User: The site is mostly loops, with acidic side chains scattered among prolines, histidines and aromatic rings. How can an antibody satisfy the polar groups while covering the nonpolar ones? The target is molybdopterin-guanine dinucleotide biosynthesis protein B.

Target sequence: MKVVGFCGYSGSGKTTLVEQLVARLRLAGHRVSVVKHAHHEFDIDQPGKDSHRHRAAGAYEVVIASNRRLAKIREYDVEADPNPHQLIAELSDADWVLVEGFKHADLLKIEIWRAETGQRVQYPHDPFVVAIATDSPEALPSPTQLPVLDLNDADAVTAFLIRQAARHDYRSPYDDADNEAAYVAPAADAEPARRAGAAARRHDGAG

Starting antibody Fv: VH: EVKLVESGPELKKPGETVKISCKASGFTYTNYAMNWVKQAPGKGLKWMGWINFDTGRLTYADDFKGRFAFSLETSASTAYLQINNLKNEDTATYFCARHRRNLGGFAYWGQGTTLTVSS VL: DIVMTQAPATLSVTPGDRVSLSCRASQSISYRLYWYQQKSHESPRLLLKYATGLASGIPSRFSGSGSGSDFTLTINSVEPEDVGMYYCQNSESGLVTFGGGTKLEIK

Folding the sequences together gives this model.
Amino acid sequence: MKVVGFCGYSGSGKTTLVEQLVARLRLAGHRVSVVKHAHHEFDIDQPGKDSHRHRAAGAYEVVIASNRRLAKIREYDVEADPNPHQLIAELSDADWVLVEGFKHADLLKIEIWRAETGQRVQYPHDPFVVAIATDSPEALPSPTQLPVLDLNDADAVTAFLIRQAARHDYRSPYDDADNEAAYVAPAADAEPARRAGAAARRHDGAG
Amino acid sequence: EVKLVESGPELKKPGETVKISCKASGFTYTNYAMNWVKQAPGKGLKWMGWINFDTGRLTYADDFKGRFAFSLETSASTAYLQINNLKNEDTATYFCARHRRNLGGFAYWGQGTTLTVSS
Amino acid sequence: DIVMTQAPATLSVTPGDRVSLSCRASQSISYRLYWYQQKSHESPRLLLKYATGLASGIPSRFSGSGSGSDFTLTINSVEPEDVGMYYCQNSESGLVTFGGGTKLEIK
């Protein structure tokens, strides 16, 4: 399983780029899942549904499934600020996980930046930033040796991720394995490219 | 096994230069930041900054901008801390430390290099 | 700039005591807190990750709690080998701050 984060301010184009990358990685035969940080209250359920009624009655967690869809909703008893690694642990059978938000996370990530936002950059100080995607490379506020990608060229960003795929091999920091060599070995852990247009199979990034 | 091995103790005079090494072994990849941490005698831990083994990118903590330089010898998997124009307050133990993949905390520490700066 | 404040500065205990060490951040740091143990003349050792998660090989008598700006390290039954310094640490977008430390000693 490969994991990459996308950090940047609201209006930087994060969601648009992530959406485009999901589509392109899917066409390349990968199963792609997304983790998103929601800063405000949200509810993807609908009033009147059984799952909504169970939650309204005080159910801590509801799981509902059909032959084509599964949904899980958890109601925290106290306000929580979930660790993105805990959210990634809720996912299964993904070849890639794209993490939108969690700008301070200890995940390898691409910083999304647009000059028009006037926002402060992370890449000078954040060792987990491995590339910058921007529409204005000449306007970057600090010099960098990091790869600078065109925010408006999702094919190029996709190629960058695929070329760097072994770098994004994921192991949860909650795992008790201290043998980093076994976790990060550059063994041939990548499967052959997934069959185009077929249902994606979770790539086990065991390496 | 993963190890960080630092160079031996140093005894220096004010105005001299020292170069401390930290050799990483048991790793097969270089996309990690090596961190340097100062601990003066009887004092707490003070972060000095990091250098990335893969790219050579670095950051110094504000108090360590100037006389302090991080560098690498990637062919030897070795990071260096150089301190120029040594002062008595540079007397400390200096640790190298690095995180695991996807963990911002320091899972690996060198044994520390004791530096004594005295007249 | 984030300031990490640890209390007490020194804690003298008897083996078997339950003890708690405090770490406070000057602003919310969410879950991004780590705890370290440093025995005399040794390197620091990672005890707890993300405020509450035991690091590999750490005895279960160690536990962590808290989130946001107030955090606690608890040693349920202190053993003589637990003597040393305890540091909390925040990492925020690659910037690292340590607390001043708490010395744990046996009476």

Reply: It needs hydrogen-bonding and nonpolar side chains in matching places. All structures and binding effects here are computed, and none has been tested experimentally. HC and LC mark the antibody's heavy and light chains, each numbered sequentially; residues without a chain label are the target's.

User: The first step combines LC S30R and LC K49Y. The serine in CDR-L1 rests against D81, and the framework lysine lies on P173 and hydrogen-bonds to its backbone. What happens?

Reply: The pair underperforms the starting design in silico. No reliable bound structure emerges, so neither substitution can be singled out.

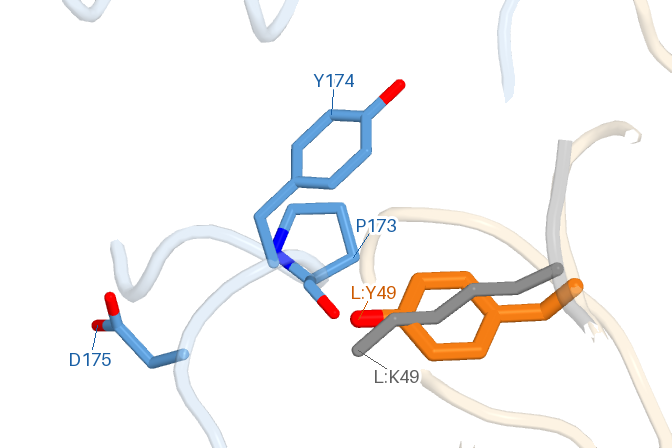
LC K49Y is overlaid near P173, Y174 and D175, with the old side chain gray, the new one orange and target residues blue. In every panel, a dashed line is a polar contact in that particular model; the text counts only contacts that most of the models share.

User: What about LC S30R alone, replacing that serine beside D81?

Reply: Predicted affinity is lower, again without a dependable structure. Arginine could pair with aspartate in principle, but its length may not suit a spot that serine fills.

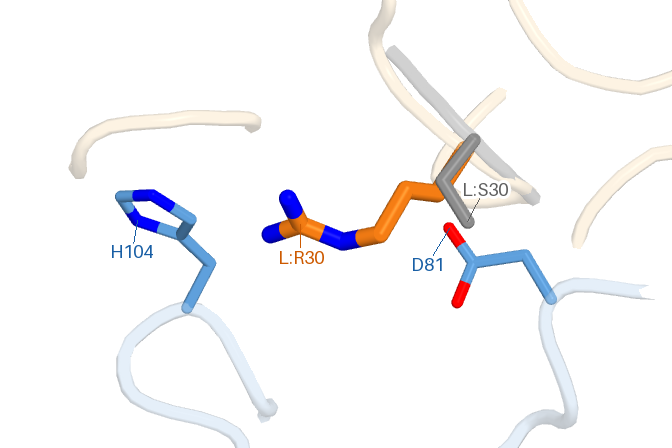
LC S30R is overlaid near D81 and H104.

User: Next is HC R57P in CDR-H2. The arginine hydrogen-bonds to the backbone of Y123 and V129 and leans on L146.

Reply: This variant is predicted to bind more weakly, and its placement is uncertain. Proline cannot donate hydrogen bonds, so it probably forfeits arginine's hold on the target backbone.

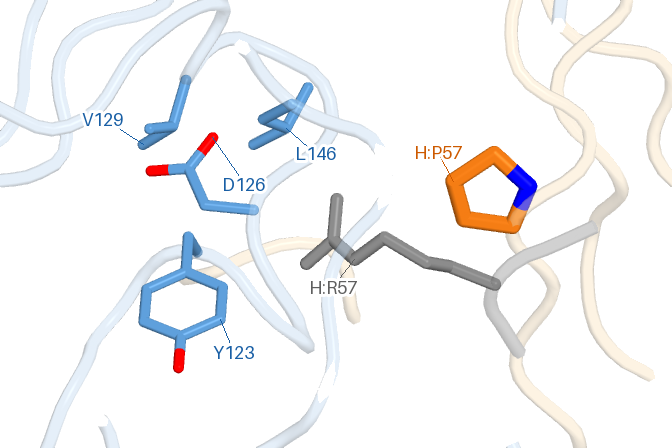
HC R57P is shown with Y123, D126, V129 and L146.

User: And HC R100N? This CDR-H3 arginine forms a salt bridge with D178 and a hydrogen bond to the A177 backbone.

Reply: It is a poorer predicted binder, with no clear docking position. Asparagine is shorter and neutral, so losing the salt bridge is a plausible cause.

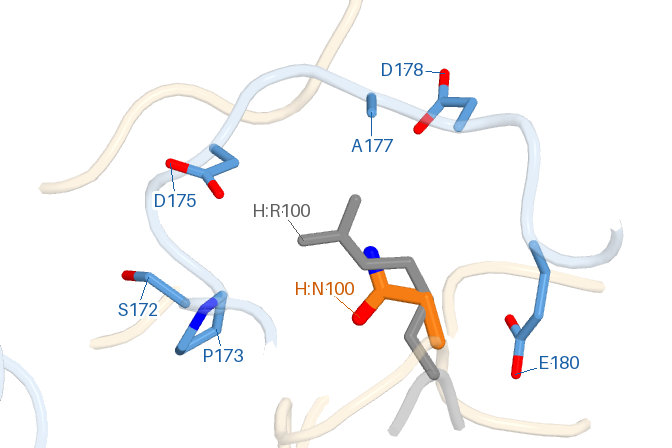
HC R100N is overlaid near D175, A177, D178 and E180.

User: In the same loop, HC G104Y replaces a glycine whose backbone hydrogen-bonds to D106. How does it fare?

Reply: By the model, it is less likely to bind. The complex is poorly defined, but a large ring may crowd the close approach that glycine allows.

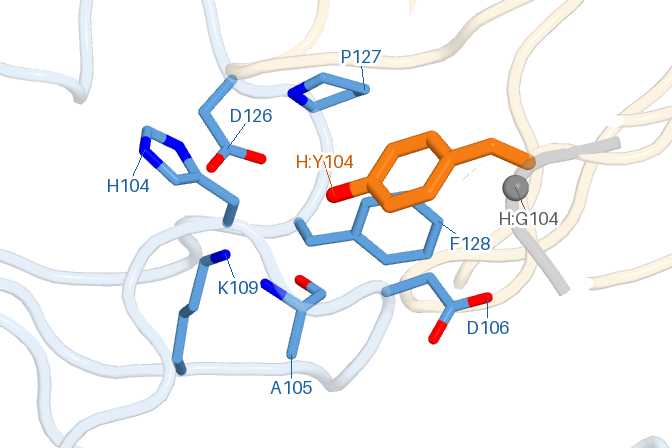
HC G104Y is overlaid near H104, D106 and F128.

User: Now take LC Y31F with LC Y50R. LC Y31 lies against N83 and P84. LC Y50, in CDR-L2, hydrogen-bonds to H85 and D106 and contacts both, along with P173 and Y174.

Reply: Together they underperform in silico and give no trustworthy structure. One removes a hydroxyl and the other an entire aromatic side chain, and their effects cannot be separated.

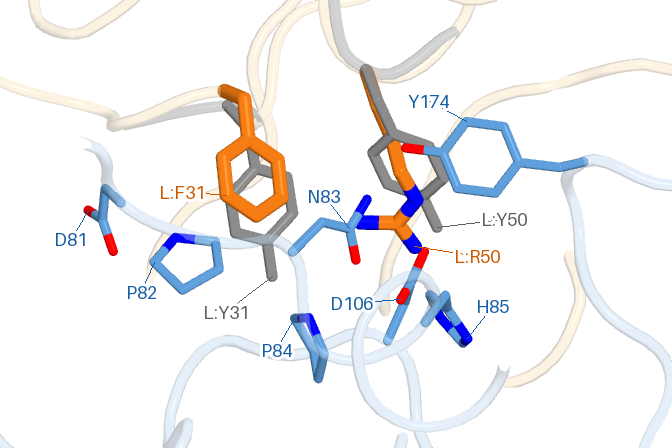
LC Y31F and LC Y50R are overlaid near N83, P84, H85, D106 and Y174.

User: Suppose LC Y50K alone replaces that tyrosine on H85, D106, P173 and Y174?

Reply: Weaker binding is predicted, with the placement unresolved. Neither lysine nor arginine reproduces tyrosine's flat ring and hydroxyl, which seem to matter more than a positive charge near D106.

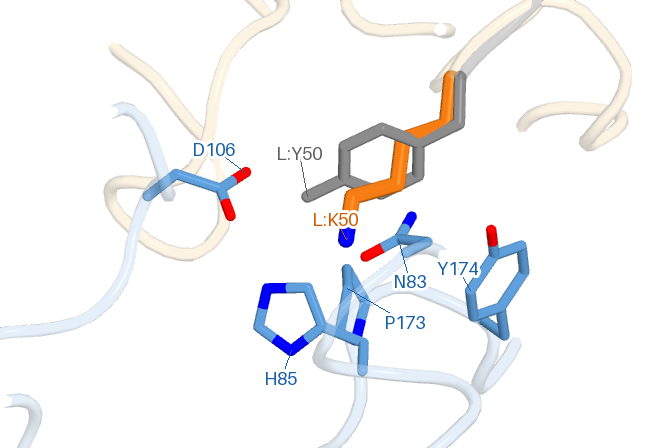
LC Y50K is overlaid near H85, D106, P173 and Y174.

User: LC G53M, also in CDR-L2, changes a glycine with no consistent target contact. What follows?

Reply: It outperforms the starting design in silico and becomes the working design. Methionine settles against Y174, and covering that ring with a flexible nonpolar side chain likely explains the gain. This comes despite HC Y32 losing E180 and LC K49 no longer lying against P173.

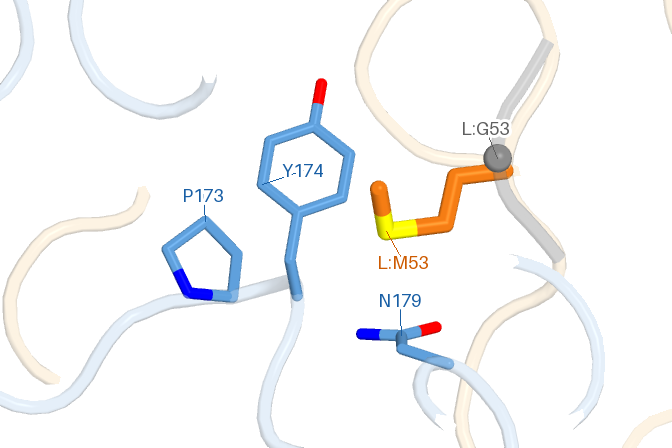
LC G53M is shown with P173, Y174 and N179.

User: On that design, consider HC R101I with LC Y31R. The CDR-H3 arginine touches D169 and hydrogen-bonds to its backbone, while the tyrosine covers P82, N83 and P84.

Reply: Predicted affinity is far lower, and no convincing complex forms. Isoleucine lacks a side-chain donor, and arginine may cover prolines less well than a ring does; either could be responsible.

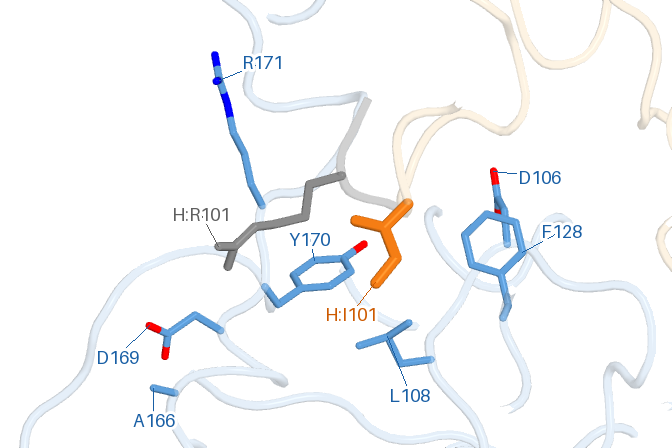
HC R101I is overlaid near F128, D169, Y170 and R171.

User: What does LC S93Y do? This CDR-L3 serine hydrogen-bonds to H104 and Q122, bonds through its backbone to H125, and touches D126.

Reply: It makes a much poorer predicted binder, with no settled placement. Tyrosine keeps a hydroxyl but holds it much farther out, probably too far for this compact polar network.

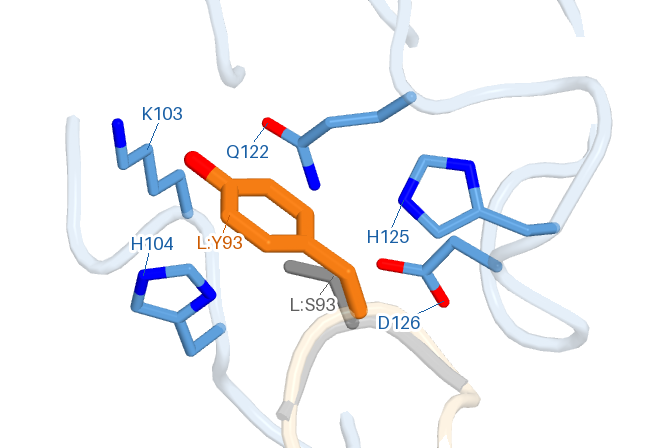
LC S93Y is overlaid near H104, Q122, H125 and D126.

User: How about LC R32Q, where the CDR-L1 arginine rests on H104?

Reply: The variant is predicted to bind more tightly and is now the working design. Glutamine hydrogen-bonds to the H104 backbone and contacts D106, suggesting that a shorter, neutral amide fits here. CDR-H3 also rearranges its contacts: HC N102 trades H85 and Y170 for R171 and P173, and HC L103 gains D106.

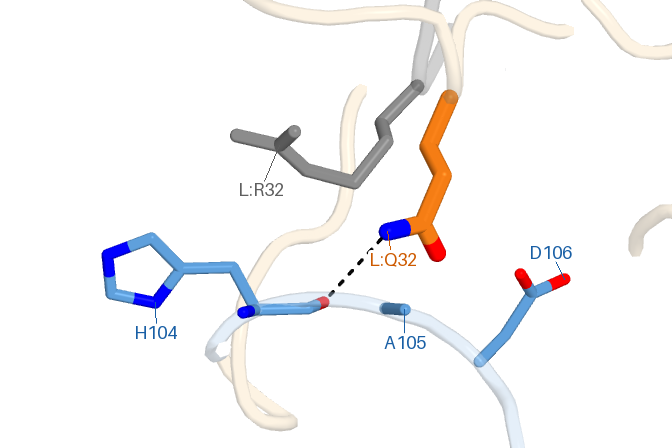
LC R32Q is shown with H104, A105 and D106.

User: Next, HC H99N replaces a CDR-H3 histidine that only grazes F128.

Reply: By the model, this one is less likely to bind than the working design. Asparagine also just brushes F128, but the antibody shifts, gaining a backbone hydrogen bond from HC G104 to D106 and losing the salt bridge between HC D54 and R167, among other changes. Any cost seems indirect.

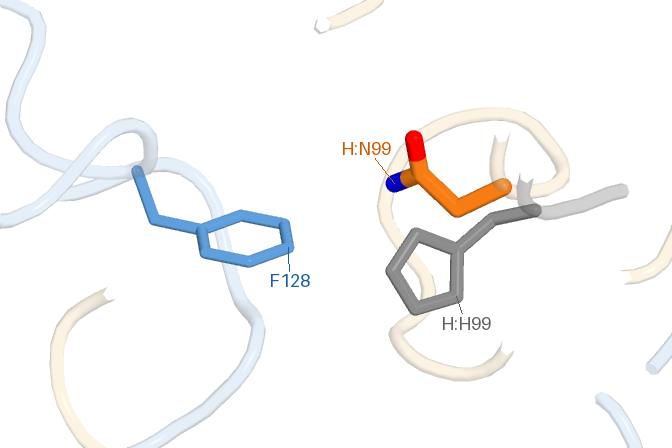
HC H99N is shown with F128.

User: And LC A55E, at a CDR-L2 alanine with no lasting target contact?

Reply: Predicted affinity is lower. Glutamate makes no lasting contact either. The antibody moves, so that HC R98 pairs with E180 while HC N102 leaves R171 and P173, but these exchanges offer no clear explanation.

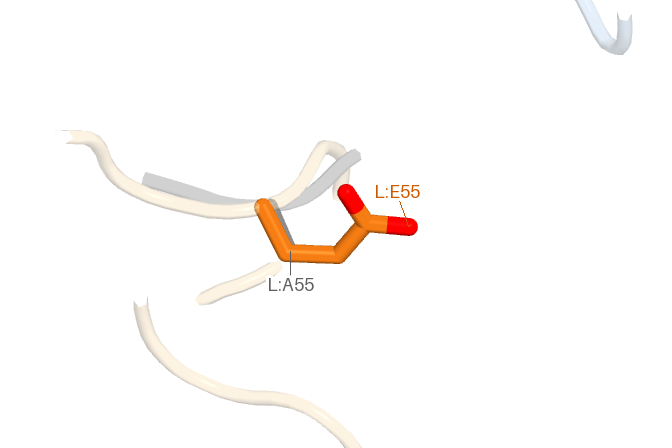
LC A55E is shown with no target residue close enough to draw.

User: This step combines HC A33P, HC H99N, LC Y34D and LC L54S. The first three old residues lightly touch P127, F128 and D106, respectively, and the leucine has no regular contact.

Reply: The combination outperforms the working design in silico and replaces it. The new CDR-H1 proline sits against P127 and F128, while the other new residues make no steady contact. As the antibody shifts, HC W50 and HC G104 gain hydrogen bonds to the H125 backbone and D106, respectively, and LC Y31 loses H85 and D106. Proline's nonpolar ring plausibly suits its patch, but no substitution can take sole credit, and HC H99N underperformed alone.

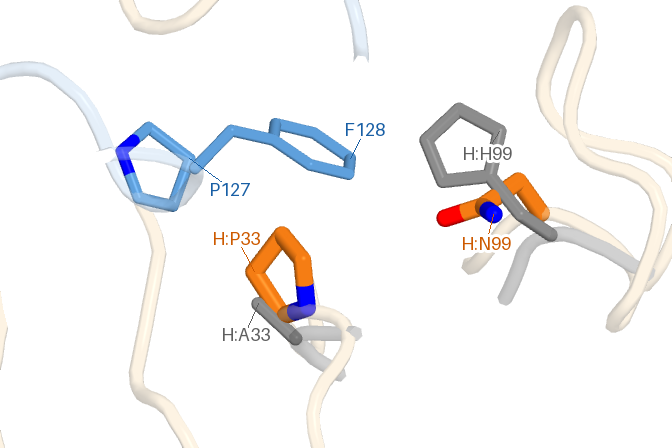
HC A33P and HC H99N are shown with P127 and F128.

User: What about HC G56P in CDR-H2 together with LC A55E? Neither old residue keeps a contact with the target.

Reply: Tighter binding is predicted, so both are kept. Proline only skims Q145, and glutamate still has no steady partner. The antibody shifts again, and the backbone of framework residue HC W109 hydrogen-bonds to Y183. Proline may stiffen its loop, but the contacts do not establish a cause. Since LC A55E alone underperformed earlier, its effect may depend on context.

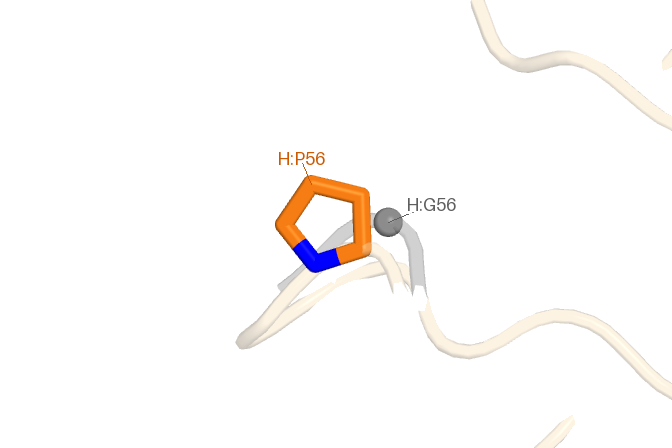
HC G56P is shown in an overlay of the old and new binders, with no target residue close enough to draw.

User: Which design comes out best overall?

Reply: That last one, a far better predicted binder than the start, with a confidently modeled interface. It carries HC A33P, G56P and H99N, plus LC R32Q, Y34D, G53M, L54S and A55E.

Its sequence is: VH: EVKLVESGPELKKPGETVKISCKASGFTYTNYPMNWVKQAPGKGLKWMGWINFDTPRLTYADDFKGRFAFSLETSASTAYLQINNLKNEDTATYFCARNRRNLGGFAYWGQGTTLTVSS VL: DIVMTQAPATLSVTPGDRVSLSCRASQSISYQLDWYQQKSHESPRLLLKYATMSESGIPSRFSGSGSGSDFTLTINSVEPEDVGMYYCQNSESGLVTFGGGTKLEIK

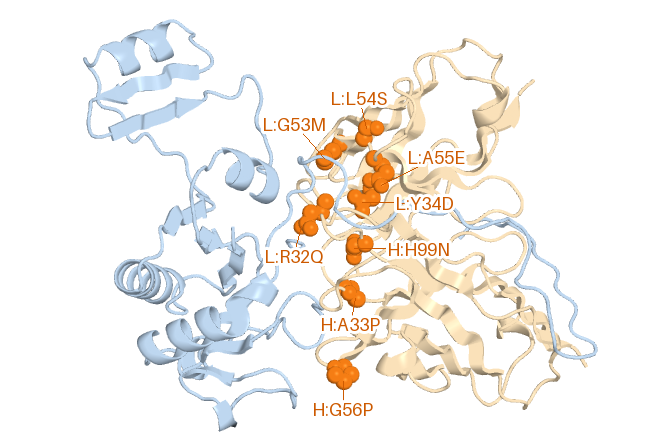
The final complex shows the target in pale blue, the binder in pale orange and the changed side chains as orange spheres.

User: So what does this target want from a binder?

Reply: The predictions favor hydrogen-bond donors for its exposed backbone: long arginines at HC 57 for Y123, D126 and V129 and at HC 101 for D169, and glutamine at LC 32 for H104. They favor rings and nonpolar side chains over its prolines and aromatics: LC Y50 at H85, D106 and P173, LC M53 at P173 and Y174, and LC Y31 along P82 to P84. HC W50 and HC P33 cover the stretch from H125 to F128, though neither is tested alone. HC D54 supplies a negative charge for R167.

Small residues appear preferable at LC S30, LC S93 and HC G104, where the binder approaches closely. The predictions argue against adding bulk there, against swapping HC R57 or LC Y50 for side chains that cannot make their contacts, and against assuming that a positive charge helps simply because an aspartate is near.